User: A tryptophan in a loop, flanked by isoleucine and proline, marks the site I'm studying on a bacterial deaminase. My binder is a 72-residue minibinder with two helices.

Target: MKTSVFVGCSLDGFIARPDGTLDWLMGTPEPGSPPPEHGYDAFMAGIDTVLMGRKTFETVLAMGIWPYAGKRVAVLSTTLAALPDSVAGKAELQRGPVAALAAQLAAGGCQGLYVDGGATIQAFLRAGLVDEITISRLPVLIGSGIALFGALPHDVKLEHQRTKVYEGGMVQSAYRVVRPT

Starting binder: SKDKVKDLEETLRLFLLAAQGVMFTALSQVRKETKEKDPNISKEELRKIIYEKQDEFMEKLKEVIEKVKKEN

In silico complex, binder last:
């Protein structure tokens, strides 16, 4: 099983402005510019299961769109008793330590796991469960904002795998996470 | 206090990482559905549709961010 993270940031390492806005992530709306492309389809082609926290799931519901057709969706929560009936057959409620959950997903046939949501990503990073990080750097400096990663107790070593430059100047790189020996 | 500002920033960081993933996923689906309905769509018209959907997401996201700020 390969566990992957997919995130975008400004060139100077922010995921959002201090007020939380993501206007810089849209690129340039000028005529003649290419359609916005973030390489997400290529990334998701290797994914069979999406794992997200409760807050990520609630965000998905609030947007009124279910964008995970054809993917198994797992919602990690210790506080929910059940998922809403509106997602019956679309998502599964999961509990327990992230290491046990990862093992259960792998035993159940998951080969490509996408971990979404800051708390879930942090938990997987701290447990040494992230295999690959894909980072899209947008060609913009926003000068201040909310950092992509919070505090880490130790350095996480990365090995570069591949880089693709998209039309419009976005640079997307994938890194393998090097586990401590 | 400094502790309340740090807690709000951390809450926003965790939330906005999630919102980013939702936005990427939703825009990918809009692109696919648009091309299925009109396989010969011009790059310019596809770009317009994608930016309109991105604007709709940003308006909804602004509402959610203000709610998060008020609750903290």
């Amino acid at each position: 099983m390969k566990t992957s993270v997919f995130v975008g940031c400004s060139l100077d390492g922010f995921i959002a402005r201090p007020d939380g806005t993501l206007d810089w992530l849209m690129g340039t709306p000028e005529p003649g510019s290419p359609p916005p492309e973030h390489g997400y389809d290529a990334f998701m082609a290797g994914i069979d299961t999406v794992l997200m926290g409760r807050k990520t799931f609630e965000t998905v519901l609030a947007m009124g769109i279910w964008p995970y057709a054809g993917k198994r969706v797992a919602v990690l929560s210790t506080t929910l008793a059940a998922l809403p009936d509106s997602v019956a057959g679309k998502a599964e409620l999961q509990r327990g330590p992230v290491a046990a959950l990862a093992a259960q997903l792998a035993a159940g046939g998951c080969q490509g796991l996408y971990v979404d949501g800051g708390a879930t990503i942090q938990a997987f990073l701290r447990a040494g469960l992230v295999d690959e990080i894909t980072i899209s750097r947008l060609p913009v400096l926003i000068g201040s904002g909310i950092a992509l990663f919070g505090a880490l107790p130790h350095d996480v070593k990365l090995e570069h795998q591949r880089t693709k430059v998209y039309e419009g100047g976005m640079v997307q790189s994938a890194y393998r996470v090097v586990r401590p020996t | 206090s400094k502790d309340k500002v740090k807690d709000l920033e951390e809450t926003l960081r965790l939330f906005l990482l999630a919102a980013q993933g939702v936005m990427f996923t939703a825009l990918s689906q809009v692109r696919k559905e648009t091309k299925e309905k009109d396989p010969n769509i011009s790059k310019e018209e596809l770009r317009k549709i994608i930016y309109e959907k991105q604007d709709e997401f940003m308006e909804k996201l602004k509402e959610v961010i203000e709610k998060v700020k008020k609750e903290n």

Could I50V give the binder a tighter predicted hold?

Expert: No, the predicted hold stays similar. Every structure and binding verdict here is computed, not measured. In helix 2, binder I50 rests against target P36, while the shorter valine makes no lasting contact, so that touch seems dispensable. The start remains the current lead.

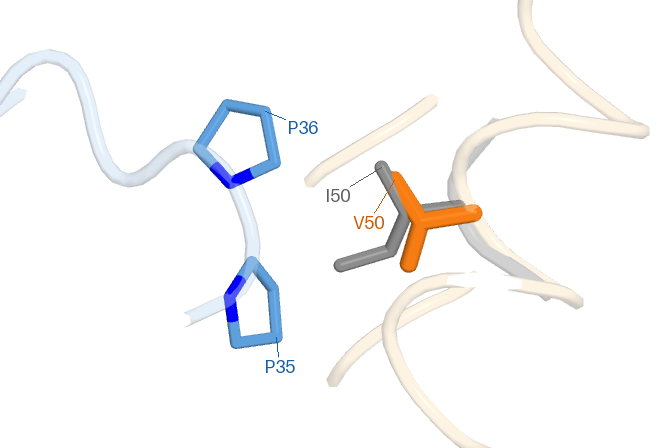
I50V beside target P35 and P36, with the old side chain gray, the new one orange and target residues blue. These views use one predicted model apiece and draw its polar contacts as dashes; the discussion ignores those that don't recur across predictions.

User: Does the Q54E variant gain or lose modelled affinity?

Expert: Neither; modelled affinity is conserved. Glutamine and glutamate have similar shapes, and both reach from helix 2 to target M26. The added charge appears tolerated, but the swap isn't kept.

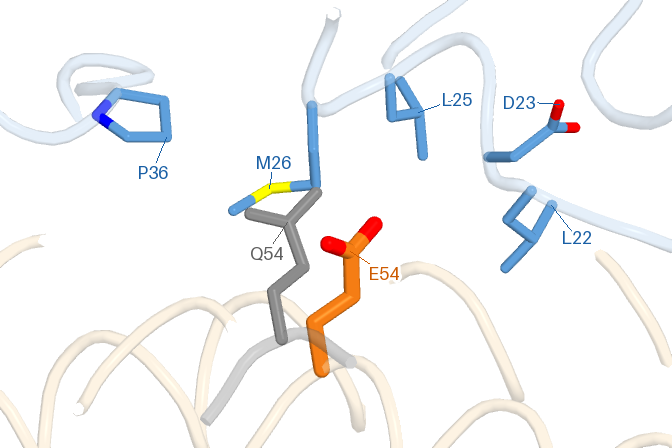
Q54E with target L22, D23, L25 and M26.

User: Before I order V22S, is it expected to hurt binding?

Expert: No, it's predicted to be essentially neutral. In helix 1, valine sits against target T59 and V60, whereas the small, polar serine only grazes target V60 and M63. The current lead stays.

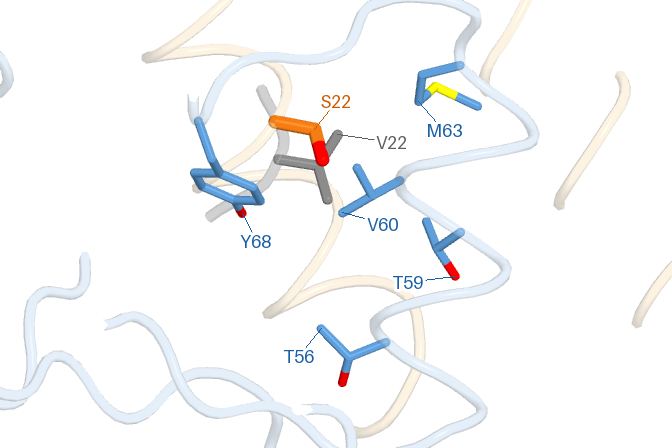
V22S near target T59, V60 and M63.

User: Does R13V make this a weaker binder in the predictions?

Expert: No, it's predicted to be stronger. Arginine in helix 1 lies against target loop residues I146, F149 and G150, while valine just brushes target G118 and I146 through L148. Elsewhere, binder L17 gains contact with target L148, and the backbone of binder A18 hydrogen-bonds to target D116. The benefit may therefore come from how the helix settles. This variant becomes the current lead.

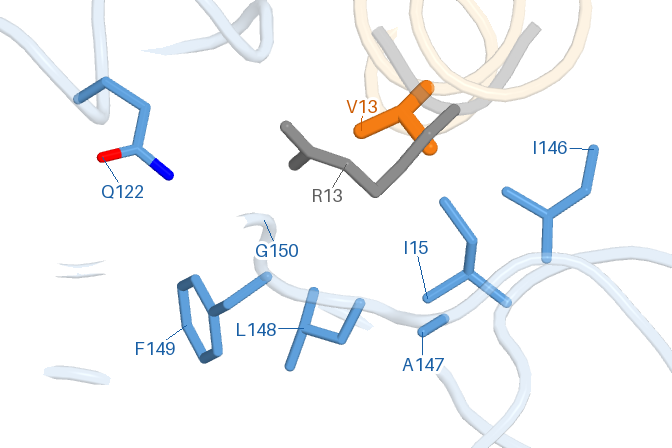
R13V beside target Q122 and I146 through G150.

User: Classify the computed effect of L12Y on affinity: enhancing, neutral or detrimental?

Expert: Detrimental, as computed. Leucine in helix 1 makes a hydrophobic contact with target I146, and tyrosine finds no steady partner. Its larger, polar-tipped ring may fit poorly there. Leucine stays.

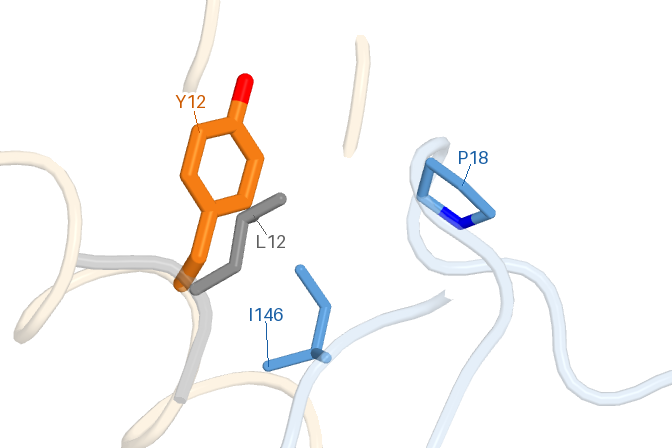
L12Y with target P18 and I146.

User: Could A18G tighten the modelled hold?

Expert: Yes, the modelled hold is tighter. Alanine in helix 1 bonds through its backbone to target D116, while glycine lightly touches target T56, D116, G117 and G118. Binder L14 also gains contact with target Q122, and binder L17 with target G118. Removing the methyl group plausibly lets the helix nestle against this glycine-rich stretch. The current lead is now R13V/A18G.

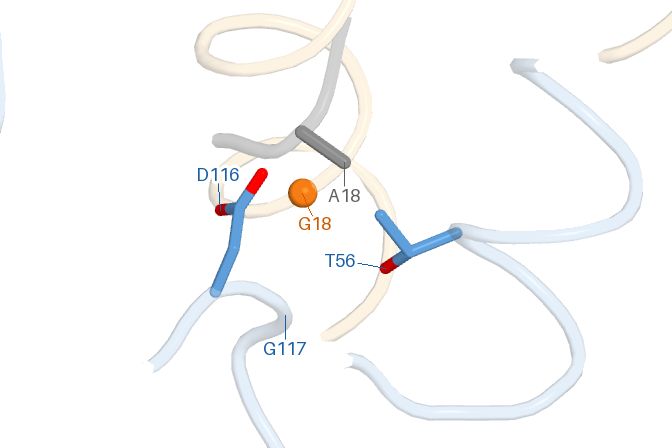
A18G near target T56, D116 and G117.

User: Does T25A gain or lose predicted affinity against that lead?

Expert: It gains predicted affinity. Threonine in helix 1 hydrogen-bonds to target Y40 and sits among target Y40, P67 and Y68. Alanine loses the bond but keeps those neighbours. A small nonpolar group may suit this cluster of rings better, and alanine generally favors helices. The current lead becomes R13V/A18G/T25A.

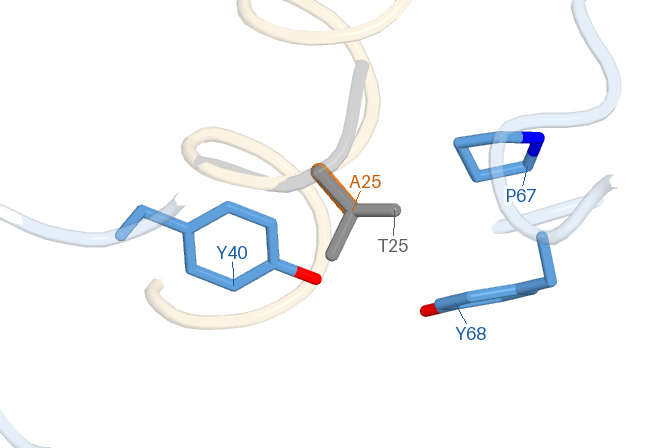
T25A among target Y40, P67 and Y68.

User: Before K60L goes on the order sheet, is it predicted to hurt?

Expert: Yes, predicted binding suffers. Lysine in helix 2 both leans on target M63 and hydrogen-bonds to its backbone. Leucine keeps the contact, but its side chain cannot donate that bond, which probably explains the loss. Lysine stays.

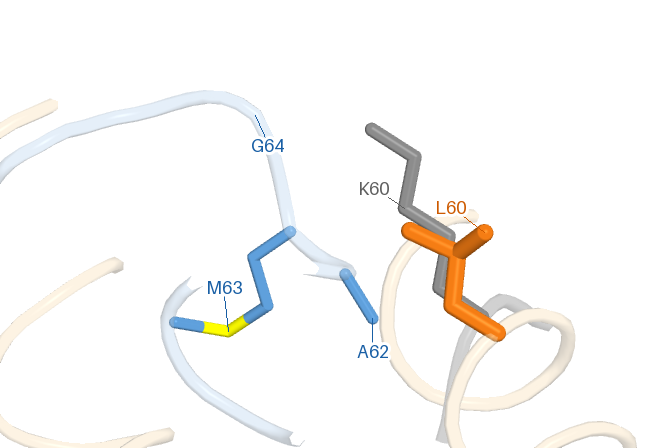
K60L beside target A62, M63 and G64.

User: Does V30M weaken modelled binding?

Expert: Yes, modelled binding is weaker. Valine and methionine at this helix 1 position both only skim target I65. Binder F24 loses its contact with target G8, but the contacts offer no clear cause. The swap is dropped.

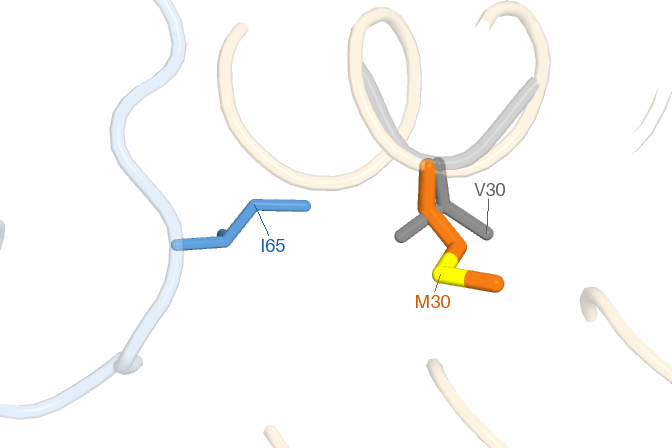
V30M with target I65.

User: How would you classify K69I's predicted effect on affinity?

Expert: Neutral, by prediction. Lysine near the end of helix 2 hardly reaches target D19, and isoleucine has no stable contact, so there seems little to lose. The current lead is unchanged.

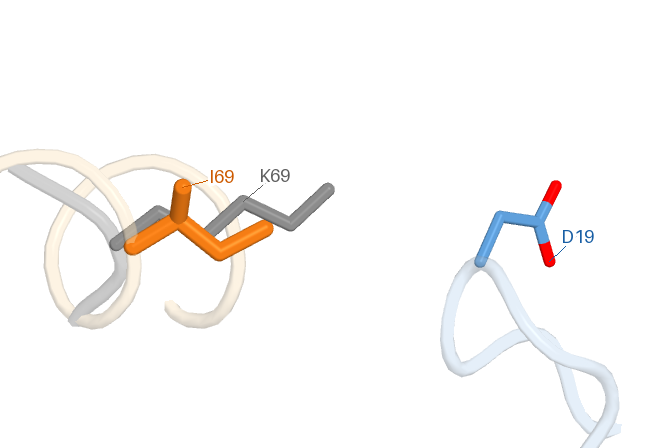
K69I with target D19.

User: Could V30L give a tighter computed hold?

Expert: No, the computed hold is far looser. Like valine, leucine only brushes target I65. Farther off, binder F24 loses target M26, and binder Y51 stops resting on target G27 and T28. A longer side chain might disturb how the helices sit together, though the local contacts don't explain so large a drop. Valine stays.

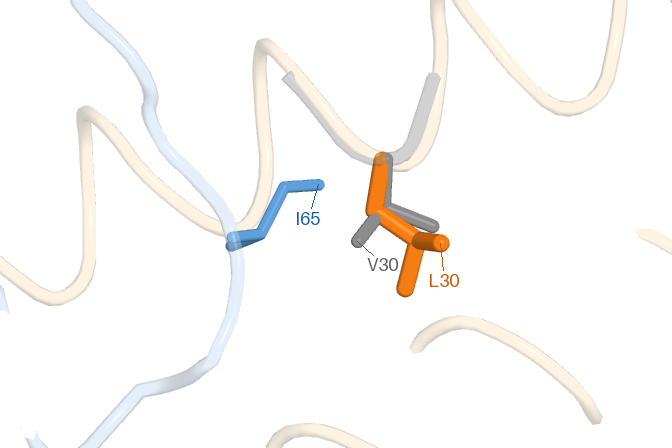
V30L beside target I65.

User: Does the G18N variant gain or lose expected affinity?

Expert: It loses expected affinity. Glycine's light touches on target T56 and D116 through G118 give way to asparagine pressing on target G117. With both alanine and asparagine trailing glycine, the likely reading is that this spot has little room for a side chain. Glycine stays.

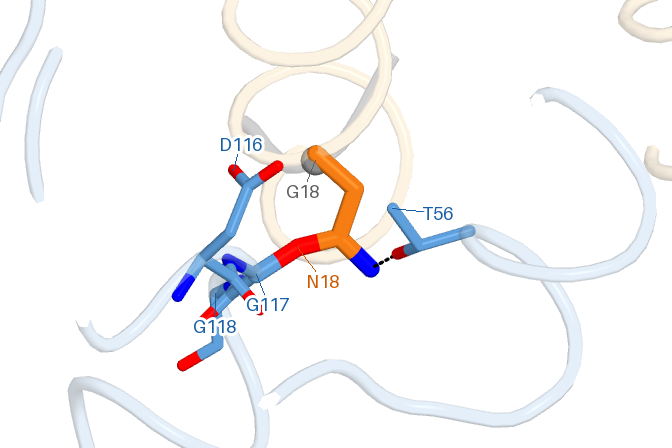
G18N near target T56, D116, G117 and G118.

User: Before I order V13R, does it hurt predicted binding?

Expert: No, it actually helps predicted binding. Valine here contacts only target I146. Arginine stretches along target I146, A147, F149 and G150, and hydrogen-bonds to target Q122 and the L148 backbone. The starting arginine lacks those bonds, so the A18G/T25A background may position it better, which could explain the reversed preference. Arginine returns, making the current lead A18G/T25A.

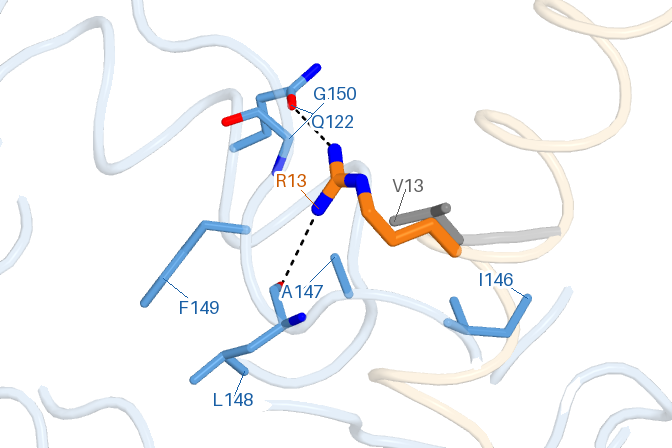
V13R with target Q122 and I146 through G150.

User: Does M58W make it a weaker binder in the model?

Expert: No, modelled binding is about unchanged. Methionine in helix 2 meets target L22, and the broader tryptophan also covers target T21. However, binder L61 loses target L22 and binder I65 loses target G20, perhaps cancelling the gain. Methionine stays.

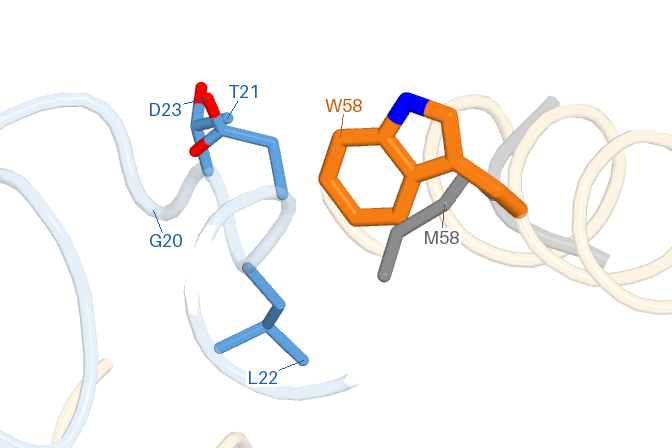
M58W beside target G20, T21, L22 and D23.

User: Is E33Q computed to be enhancing, neutral or detrimental?

Expert: Its computed effect is neutral. Either side chain, on helix 1, makes only glancing contact with target I65, so the charge seems to matter little. The swap isn't carried forward.

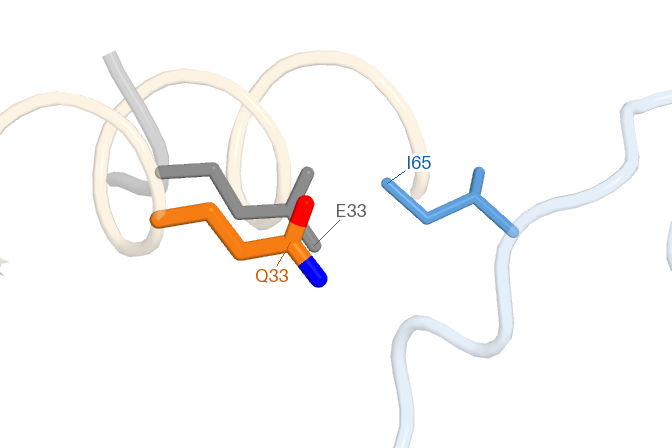
E33Q with target I65.

User: Could Y51R tighten the predicted hold?

Expert: No, the predicted hold is much the same. Tyrosine in helix 2 bonds to the backbone of target M26 and T28 and lies against target G27, T28, P29 and P36. Arginine keeps only the contact with target T28. A new hydrogen bond from binder Q54 to the backbone of target G27 may partly compensate. Tyrosine stays.

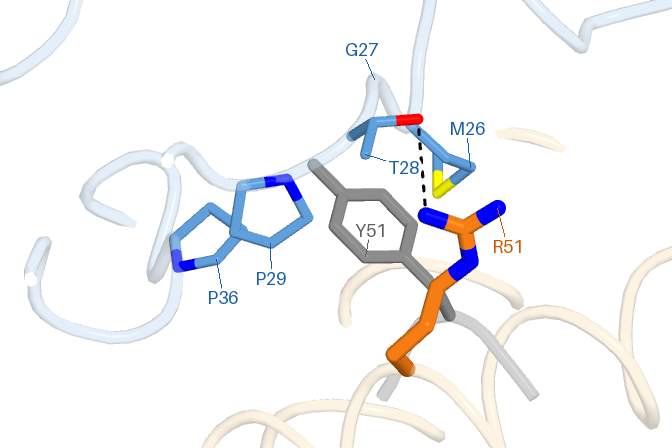
Y51R among target M26, G27, T28, P29 and P36.

User: Does M58Y gain or lose modelled affinity?

Expert: Neither; modelled affinity holds level. Tyrosine keeps methionine's contact with target L22 and adds hydrogen bonds to the backbone of target L22 and D23. Meanwhile, binder K43 and L46 lose target P35, possibly offsetting them. The current lead stands.

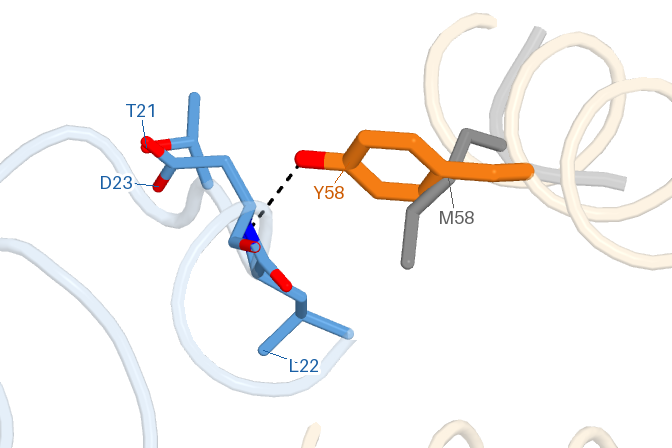
M58Y near target T21, L22 and D23.

User: Which variant is best overall, and what does this target want?

Expert: A18G/T25A is best, with far stronger predicted binding than the start.

Its sequence: SKDKVKDLEETLRLFLLGAQGVMFAALSQVRKETKEKDPNISKEELRKIIYEKQDEFMEKLKEVIEKVKKEN

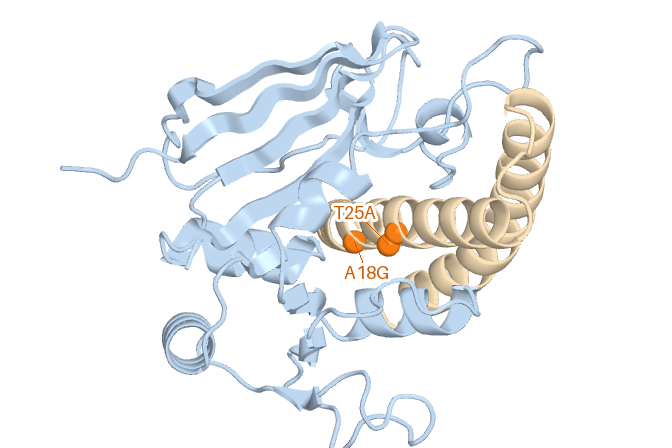
The whole complex, with the target pale blue, the binder pale orange and the changed positions, A18G and T25A, as orange spheres.

The predictions favor a closely seated helix 1, with glycine at binder position 18, against target D116 through G118, and alanine at 25, among target Y40, P67 and Y68. With those in place, they prefer arginine at 13, bonding to target Q122 and the L148 backbone. They also favor keeping the binder's leucine at 12, valine at 30 and hydrogen-bonding lysine at 60.

Other binder residues carry much of the modelled interface, though no swap tests them. Hydrophobic L17 meets target V7 and I15, polar Q20 bonds to the backbone of target G8 and I15, and aromatic F24 sits among target F6, L25, H38 and Y40. Binder R31 and K32 form salt bridges with target D41.

Binder positions 22, 33, 50, 51, 54, 58 and 69 tolerate the swaps tried without improving. The predictions argue against added bulk at 18, tyrosine at 12, leucine at 60, and methionine or especially leucine at 30.